How can a small protein grip a surface that mixes oily side chains with charges of both signs? This site on a thioredoxin from a Candidatus Saccharibacteria bacterium spans a helix, strands and loops, and a partner has to cover its nonpolar parts without leaving charged groups buried and unpaired.

The target sequence is: MKLVILYRPLSEHGSKTEEFMREYRRIYPESKIEVIEIDTREGMAMASLYDVVQYPAILALRTDGSVADIWQGDNFPLMQEVLATTRT

The starting design, a 90-residue helical minibinder, is: NNMTPEQKKQFKSMRKRLKPAIKAWVKFSDKHPENEEADKKFSDIVRELLSFLYDMHDAGGNEEAFSKAKEKMEKLFKEFDEVMEEAEKQ

Here is the predicted structure of the unmutated complex.
Amino acid sequence: MKLVILYRPLSEHGSKTEEFMREYRRIYPESKIEVIEIDTREGMAMASLYDVVQYPAILALRTDGSVADIWQGDNFPLMQEVLATTRT
Amino acid sequence: NNMTPEQKKQFKSMRKRLKPAIKAWVKFSDKHPENEEADKKFSDIVRELLSFLYDMHDAGGNEEAFSKAKEKMEKLFKEFDEVMEEAEKQ
């Protein structure tokens, strides 16, 4: 399971996203979060590839490359929800 | 967008190859979580693939720009496979 975060750092919700990442890394210091800025070529292509239509977005990717879960927009998940998904 | 029907077919074909590469990368990360060096190489290659996939779409009817981006993606897919093969030898 791999966590990918698509967001805009200097946006209305950028600081909440960065706070979430800091907390996640504190719990899992060796975790590899893929962070992609949405206003880049790779960010726009990634959003299109996985049908992301709102930001910020957190994608949990399975070993088949499909989305196990997606959280997007203003409704950030509880840390426990994301941790439960990424442990599997 | 300005892609011809043939260009749309080629774009969709290249996009379809990207998810298997991401799948292989996620599987490698789960199987070899301590191999940070290889994971970084896969991450860099996948980010470049995504960038050139965007460039294929953005080129639209510009056949030269479209073909150039497609060629770069073909080389990157080959590089991905080579890095994966070497990393699995251990």

All structures and binding effects here are predicted by computation, and none is an experimental finding. Mutations are always in the binder, and each mutant is compared with the working design, the best one so far.

## Position 29

How would S to N at position 29 change the binder's engagement with the target? It greatly weakens predicted engagement. S29, in the first helix, hydrogen-bonds to target K2. Asparagine is bulkier but can also form hydrogen bonds, and with no reliable placement for the mutant, the contacts leave the loss unexplained.

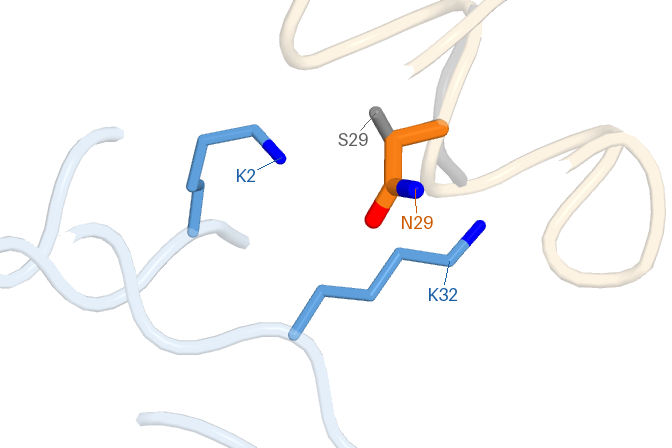
S to N at position 29 is laid onto the earlier pose, with the old side chain gray, the new one orange and target K2 and K32 blue. Here and below, any dashes link polar atoms that lie close in one sampled model; the discussion ignores those that don't recur across predictions.

## Positions 36 and 54

What happens to affinity with E to D at position 36 and Y to F at position 54? Predicted affinity rises, and this becomes the working design. Both sit in the second helix. E36 rests against target K32, whereas the shorter D36 forms a salt bridge with it. F54 sheds a hydroxyl while keeping its ring against target R41 and M44. Either mutation could be responsible.

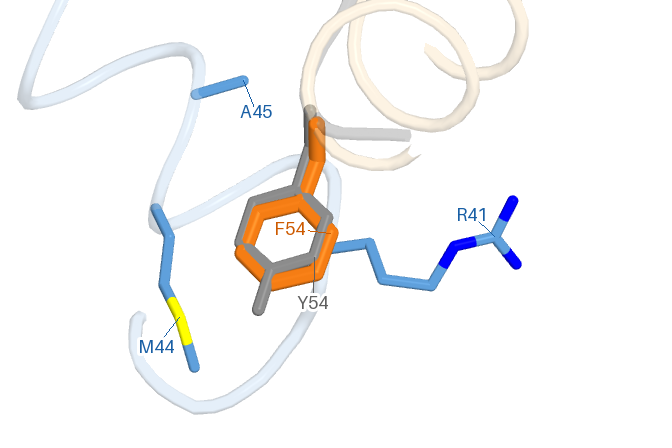
Y to F at position 54 is shown with target R41, M44 and A45.

## Positions 29 and 51

Should you prioritize S to N at position 29 with S to A at position 51? Yes, predicted binding rises, and both are carried forward. N29 keeps the hydrogen bond to target K2 and also contacts K32. A51 stays against target R41 but gives up a hydrogen bond to E42, while binder D30 loses its bond to the backbone of target M1.

N29 alone fares badly in the starting design, so its effect seems to depend on the other residues present.

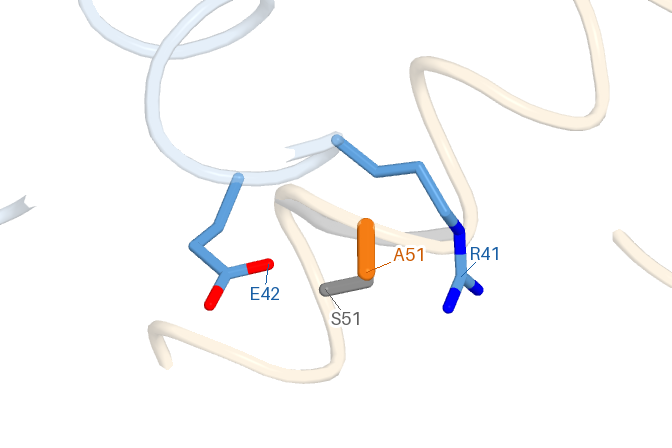
S to A at position 51 is shown with target R41 and E42.

## Positions 36 and 54

Is D to P at position 36 with F to Y at position 54 predicted to improve on the working design? No, it is a large step backward. Proline gives up the salt bridge to target K32, while Y54 still meets target R41 and M44. Binder D30 regains its bond to target M1, but N29 and the P33 backbone lose theirs to target K2 and K32. Proline's rigid backbone may unsettle this region, though the restored hydroxyl could also contribute.

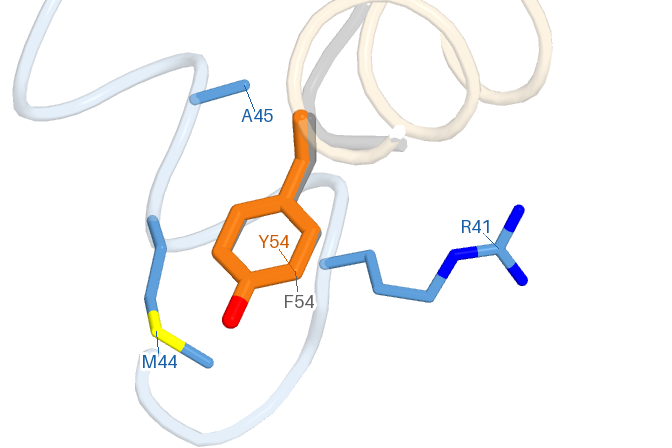
F to Y at position 54 is shown with target R41, M44 and A45.

## Positions 19 and 47

Do K to V at position 19 and R to N at position 47 tighten or loosen the modelled complex? They loosen it greatly, leaving no dependable pose. In the working design, K19 lies against target L49 and Y50, while R47, in the second helix, forms a salt bridge with target E34 and a hydrogen bond to the V35 backbone. Both replacements are shorter and uncharged, so either may fail to reach its partners.

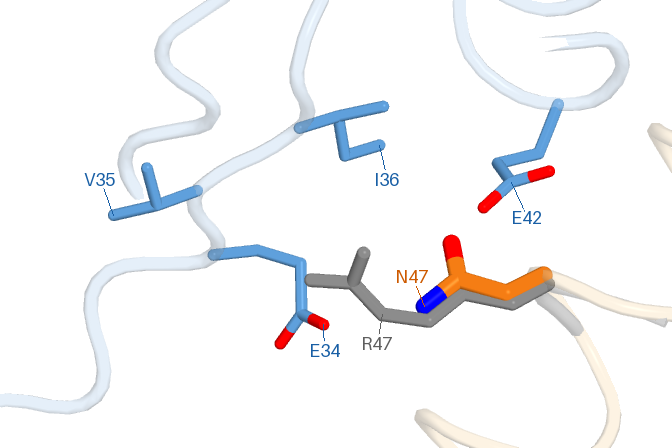
R to N at position 47 is laid onto the earlier pose beside target E34, V35, I36 and E42.

## Positions 34 and 55

How would E to L at position 34 and D to N at position 55 change engagement? Predicted engagement weakens sharply, and the mutant's placement becomes uncertain. The binder's own E34, in a loop, lies near the like charge of target E30, so removing it might seem helpful. However, neutralizing D55 removes a salt bridge to target R41. That may outweigh any relief, or leucine may suit the loop poorly.

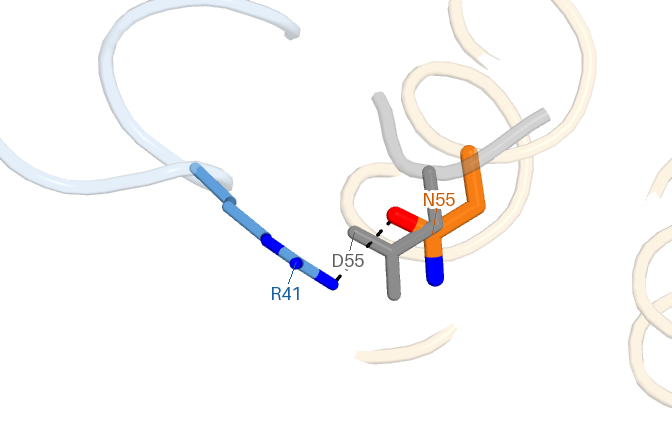
D to N at position 55 is shown with target R41.

## Positions 30 and 54

What happens to affinity with D to T at position 30 and F to A at position 54? Predicted affinity falls. T30 touches target T63 as D30 does, but A54 retains only target R41 and loses M44. Binder V26 and K27 gain contacts with target G65 and D64, respectively. The missing ring is a plausible cause, although it is not tested alone.

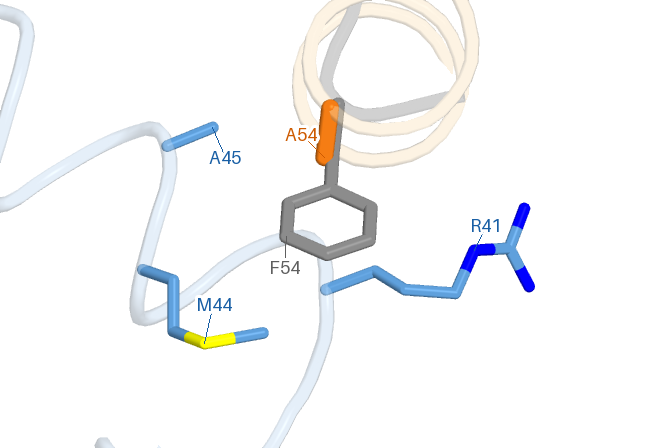
F to A at position 54 is shown with target R41, M44 and A45.

## Position 58

Should you prioritize D to Q at position 58? There is no particular reason to, since predicted binding is about the same. Neither residue at this second-helix position keeps a lasting contact with the target, which probably explains why the charge matters little.

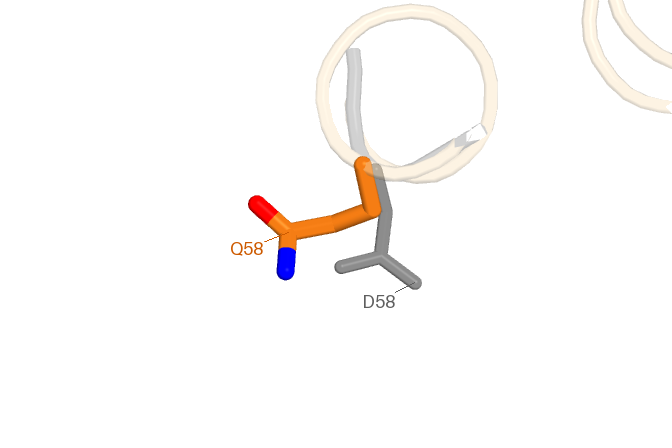
D to Q at position 58 is shown, with no target residue near enough to draw.

## Position 47

Is R to I at position 47 predicted to be an improvement? No, it is a major setback, with no trustworthy placement on the target. This mutant isolates the arginine. Isoleucine's branched hydrocarbon can supply neither the salt bridge to target E34 nor the hydrogen bond to the V35 backbone, which suggests that these polar links help anchor the binder.

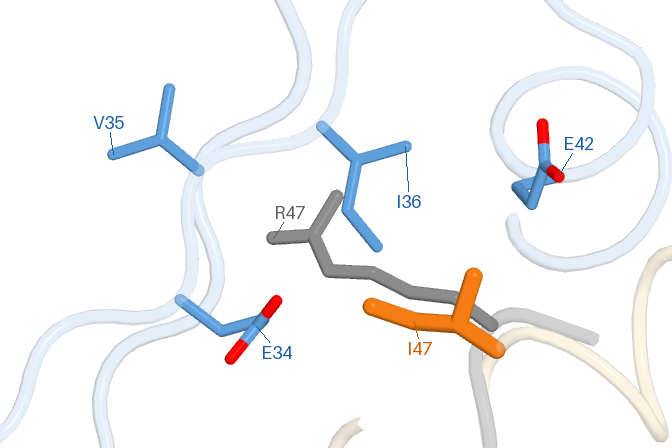
R to I at position 47 is shown with target E34, V35, I36 and E42.

## Position 67

Does S to N at position 67 tighten or loosen the complex? Neither, as the modelled binding hardly changes. This position lies in the third helix, where neither polar side chain makes a consistent contact with the target.

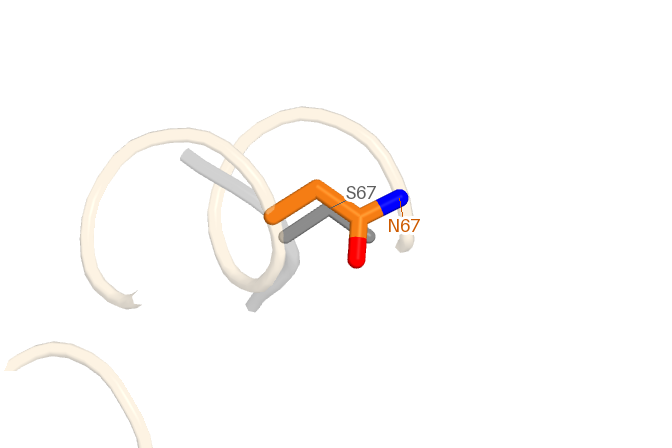
S to N at position 67 is shown, with no target residue near enough to draw.

## Positions 35 and 58

How would N to D at position 35 and D to Q at position 58 change engagement? They leave predicted engagement roughly unchanged. Loop residue N35 has no regular target partner, D35 only grazes target K32, and position 58 remains unengaged. Simply placing an acid near a lysine seems to earn little.

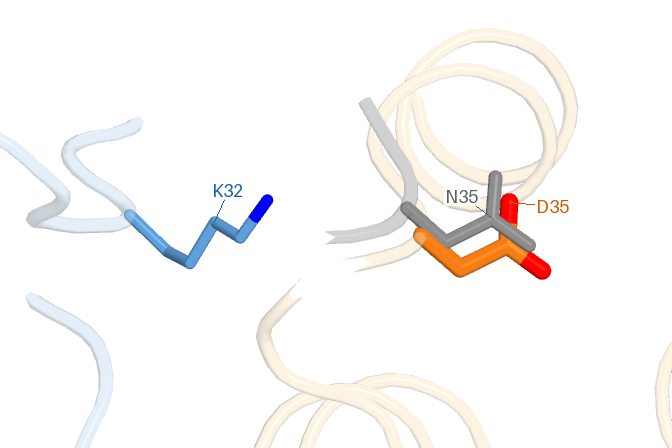
N to D at position 35 is shown with target K32.

## Positions 47 and 50

What happens to affinity with R to Y at position 47 and L to S at position 50? Predicted affinity falls steeply, and no convincing pose emerges. Tyrosine cannot replace arginine's charge opposite target E34. L50 nestles against E42, A45 and M46 on the target helix, a patch that small, polar serine would probably leave uncovered. Both losses may contribute.

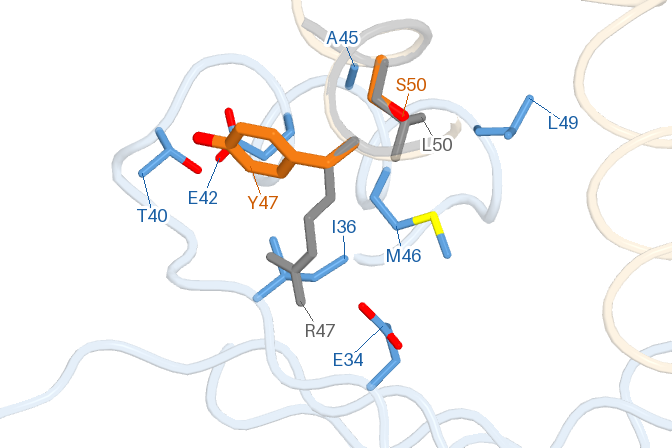
R to Y at position 47 and L to S at position 50 are laid onto the earlier pose near target E34, E42, A45 and M46.

## Positions 36 and 50

Should you prioritize D to S at position 36 with L to E at position 50? No, predicted binding drops sharply, and the mutant cannot be placed reliably. Serine lacks the charge that pairs with target K32. Glutamate would bring a negative charge against nonpolar target A45 and M46, beside the acidic E42. That mismatch looks costly, but the two effects cannot be separated.

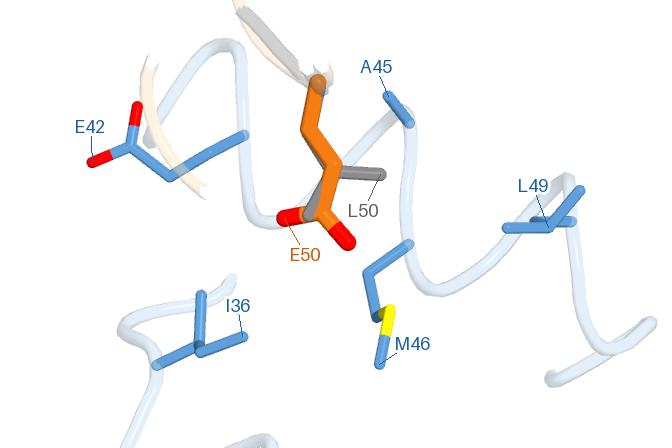
L to E at position 50 is laid onto the earlier pose near target E42, A45 and M46.

## Positions 47 and 55

Is R to K at position 47 with D to G at position 55 predicted to beat the working design? No, it falls far behind. K47 preserves the salt bridge to target E34 but loses the bond to the V35 backbone. G55 abandons the salt bridge to target R41 and may also destabilize its helix. Keeping a positive charge at position 47 is not enough in this pairing.

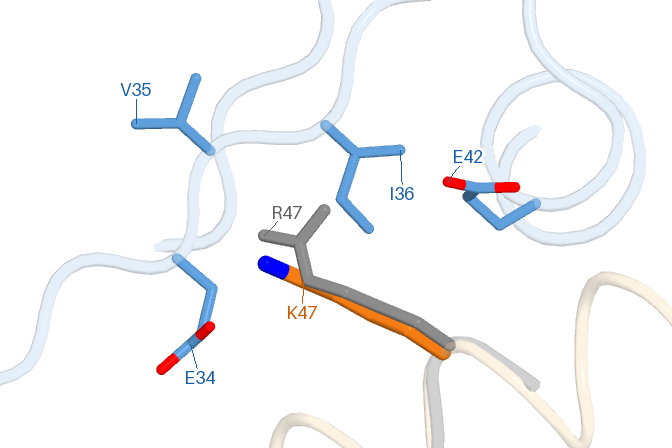
R to K at position 47 is shown with target E34, V35, I36 and E42.

## Position 36

Does D to E at position 36 tighten or loosen the modelled complex? Neither to any clear degree, so D36 stays. The longer glutamate only brushes target K32, so the salt bridge appears dispensable here. This hints that F54 matters more in the earlier gain with D36, although the surrounding sequence now differs.

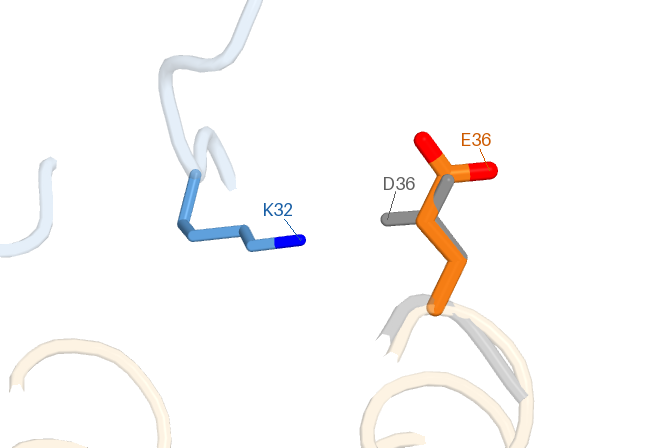
D to E at position 36 is shown with target K32.

## Position 52

How would F to M at position 52 change engagement? Predicted engagement stays about level. The aromatic ring and the flexible methionine both just skim target R41 from the second helix, so probably neither contributes much to the interface.

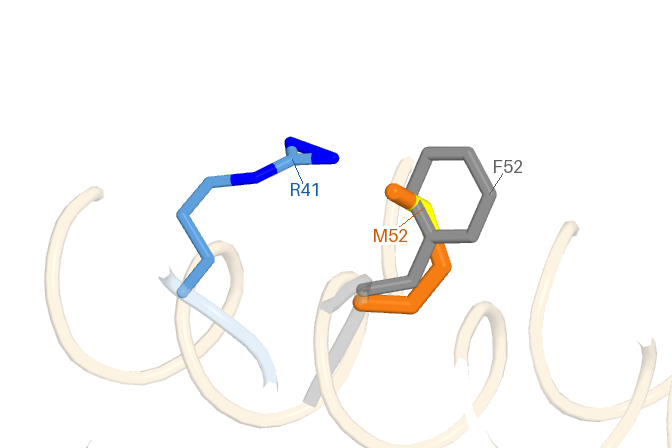
F to M at position 52 is shown with target R41.

## Position 23

What happens to affinity with K to G at position 23? Predicted affinity rises, and the mutation is kept. K23, in the first helix, leans on target D64 and G65, while glycine lightly touches the loop from R62 to G65. Binder V26 gains contacts with target M1 and R62, and binder K27 takes over from D30 against target T63. Removing the long side chain may let the helix settle more snugly against this loop, despite glycine's usual cost to helix stability.

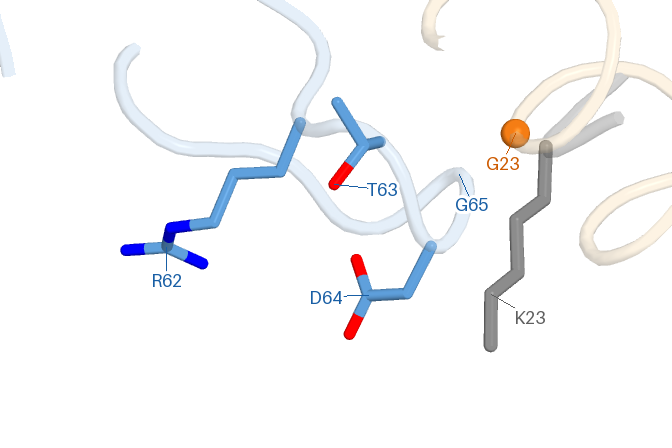
K to G at position 23 is shown with target R62, T63, D64 and G65.

## What this target asks of a binder

The best design overall is: NNMTPEQKKQFKSMRKRLKPAIGAWVKFNDKHPENDEADKKFSDIVRELLAFLFDMHDAGGNEEAFSKAKEKMEKLFKEFDEVMEEAEKQ

It carries K to G at position 23, S to N at position 29, E to D at position 36, S to A at position 51 and Y to F at position 54. Its predicted binding is far better than the starting design's, and its interface is modelled with confidence.

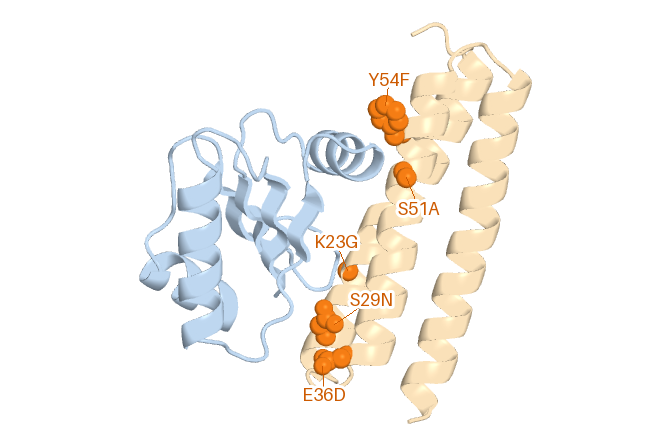
The final complex shows the target in pale blue and the binder in pale orange, with side chains that differ from the start as orange spheres.

Along the target's strands, the predictions favor matched polar partners. The clearest is arginine at binder position 47, which reaches both target E34 and the V35 backbone. Binder S43 also bonds to E34, N29 and D39 engage target K2, and D30 bonds to the target M1 backbone in the final model. The binder's P33 backbone and D36 hold target K32, though glutamate serves about equally at position 36.

Against the target helix, the predictions favor nonpolar side chains with an acid alongside: leucine at 50, alanine at 51, phenylalanine at 54 and aspartate at 55, opposite target R41. These preferences all come from paired mutations. Binder R15, L18, K19 and I22 together cover target L49 and Y50. At the target loop, glycine is favored over lysine at position 23, with binder V26 and K27 doing the packing.

The predictions argue against replacing R47 and, less directly, against a polar residue at 50, a small one at 54, a neutral one at 55 or proline at 36. The mutations tried at positions 35, 52, 58 and 67, on or beyond the rim of the interface, make little predicted difference.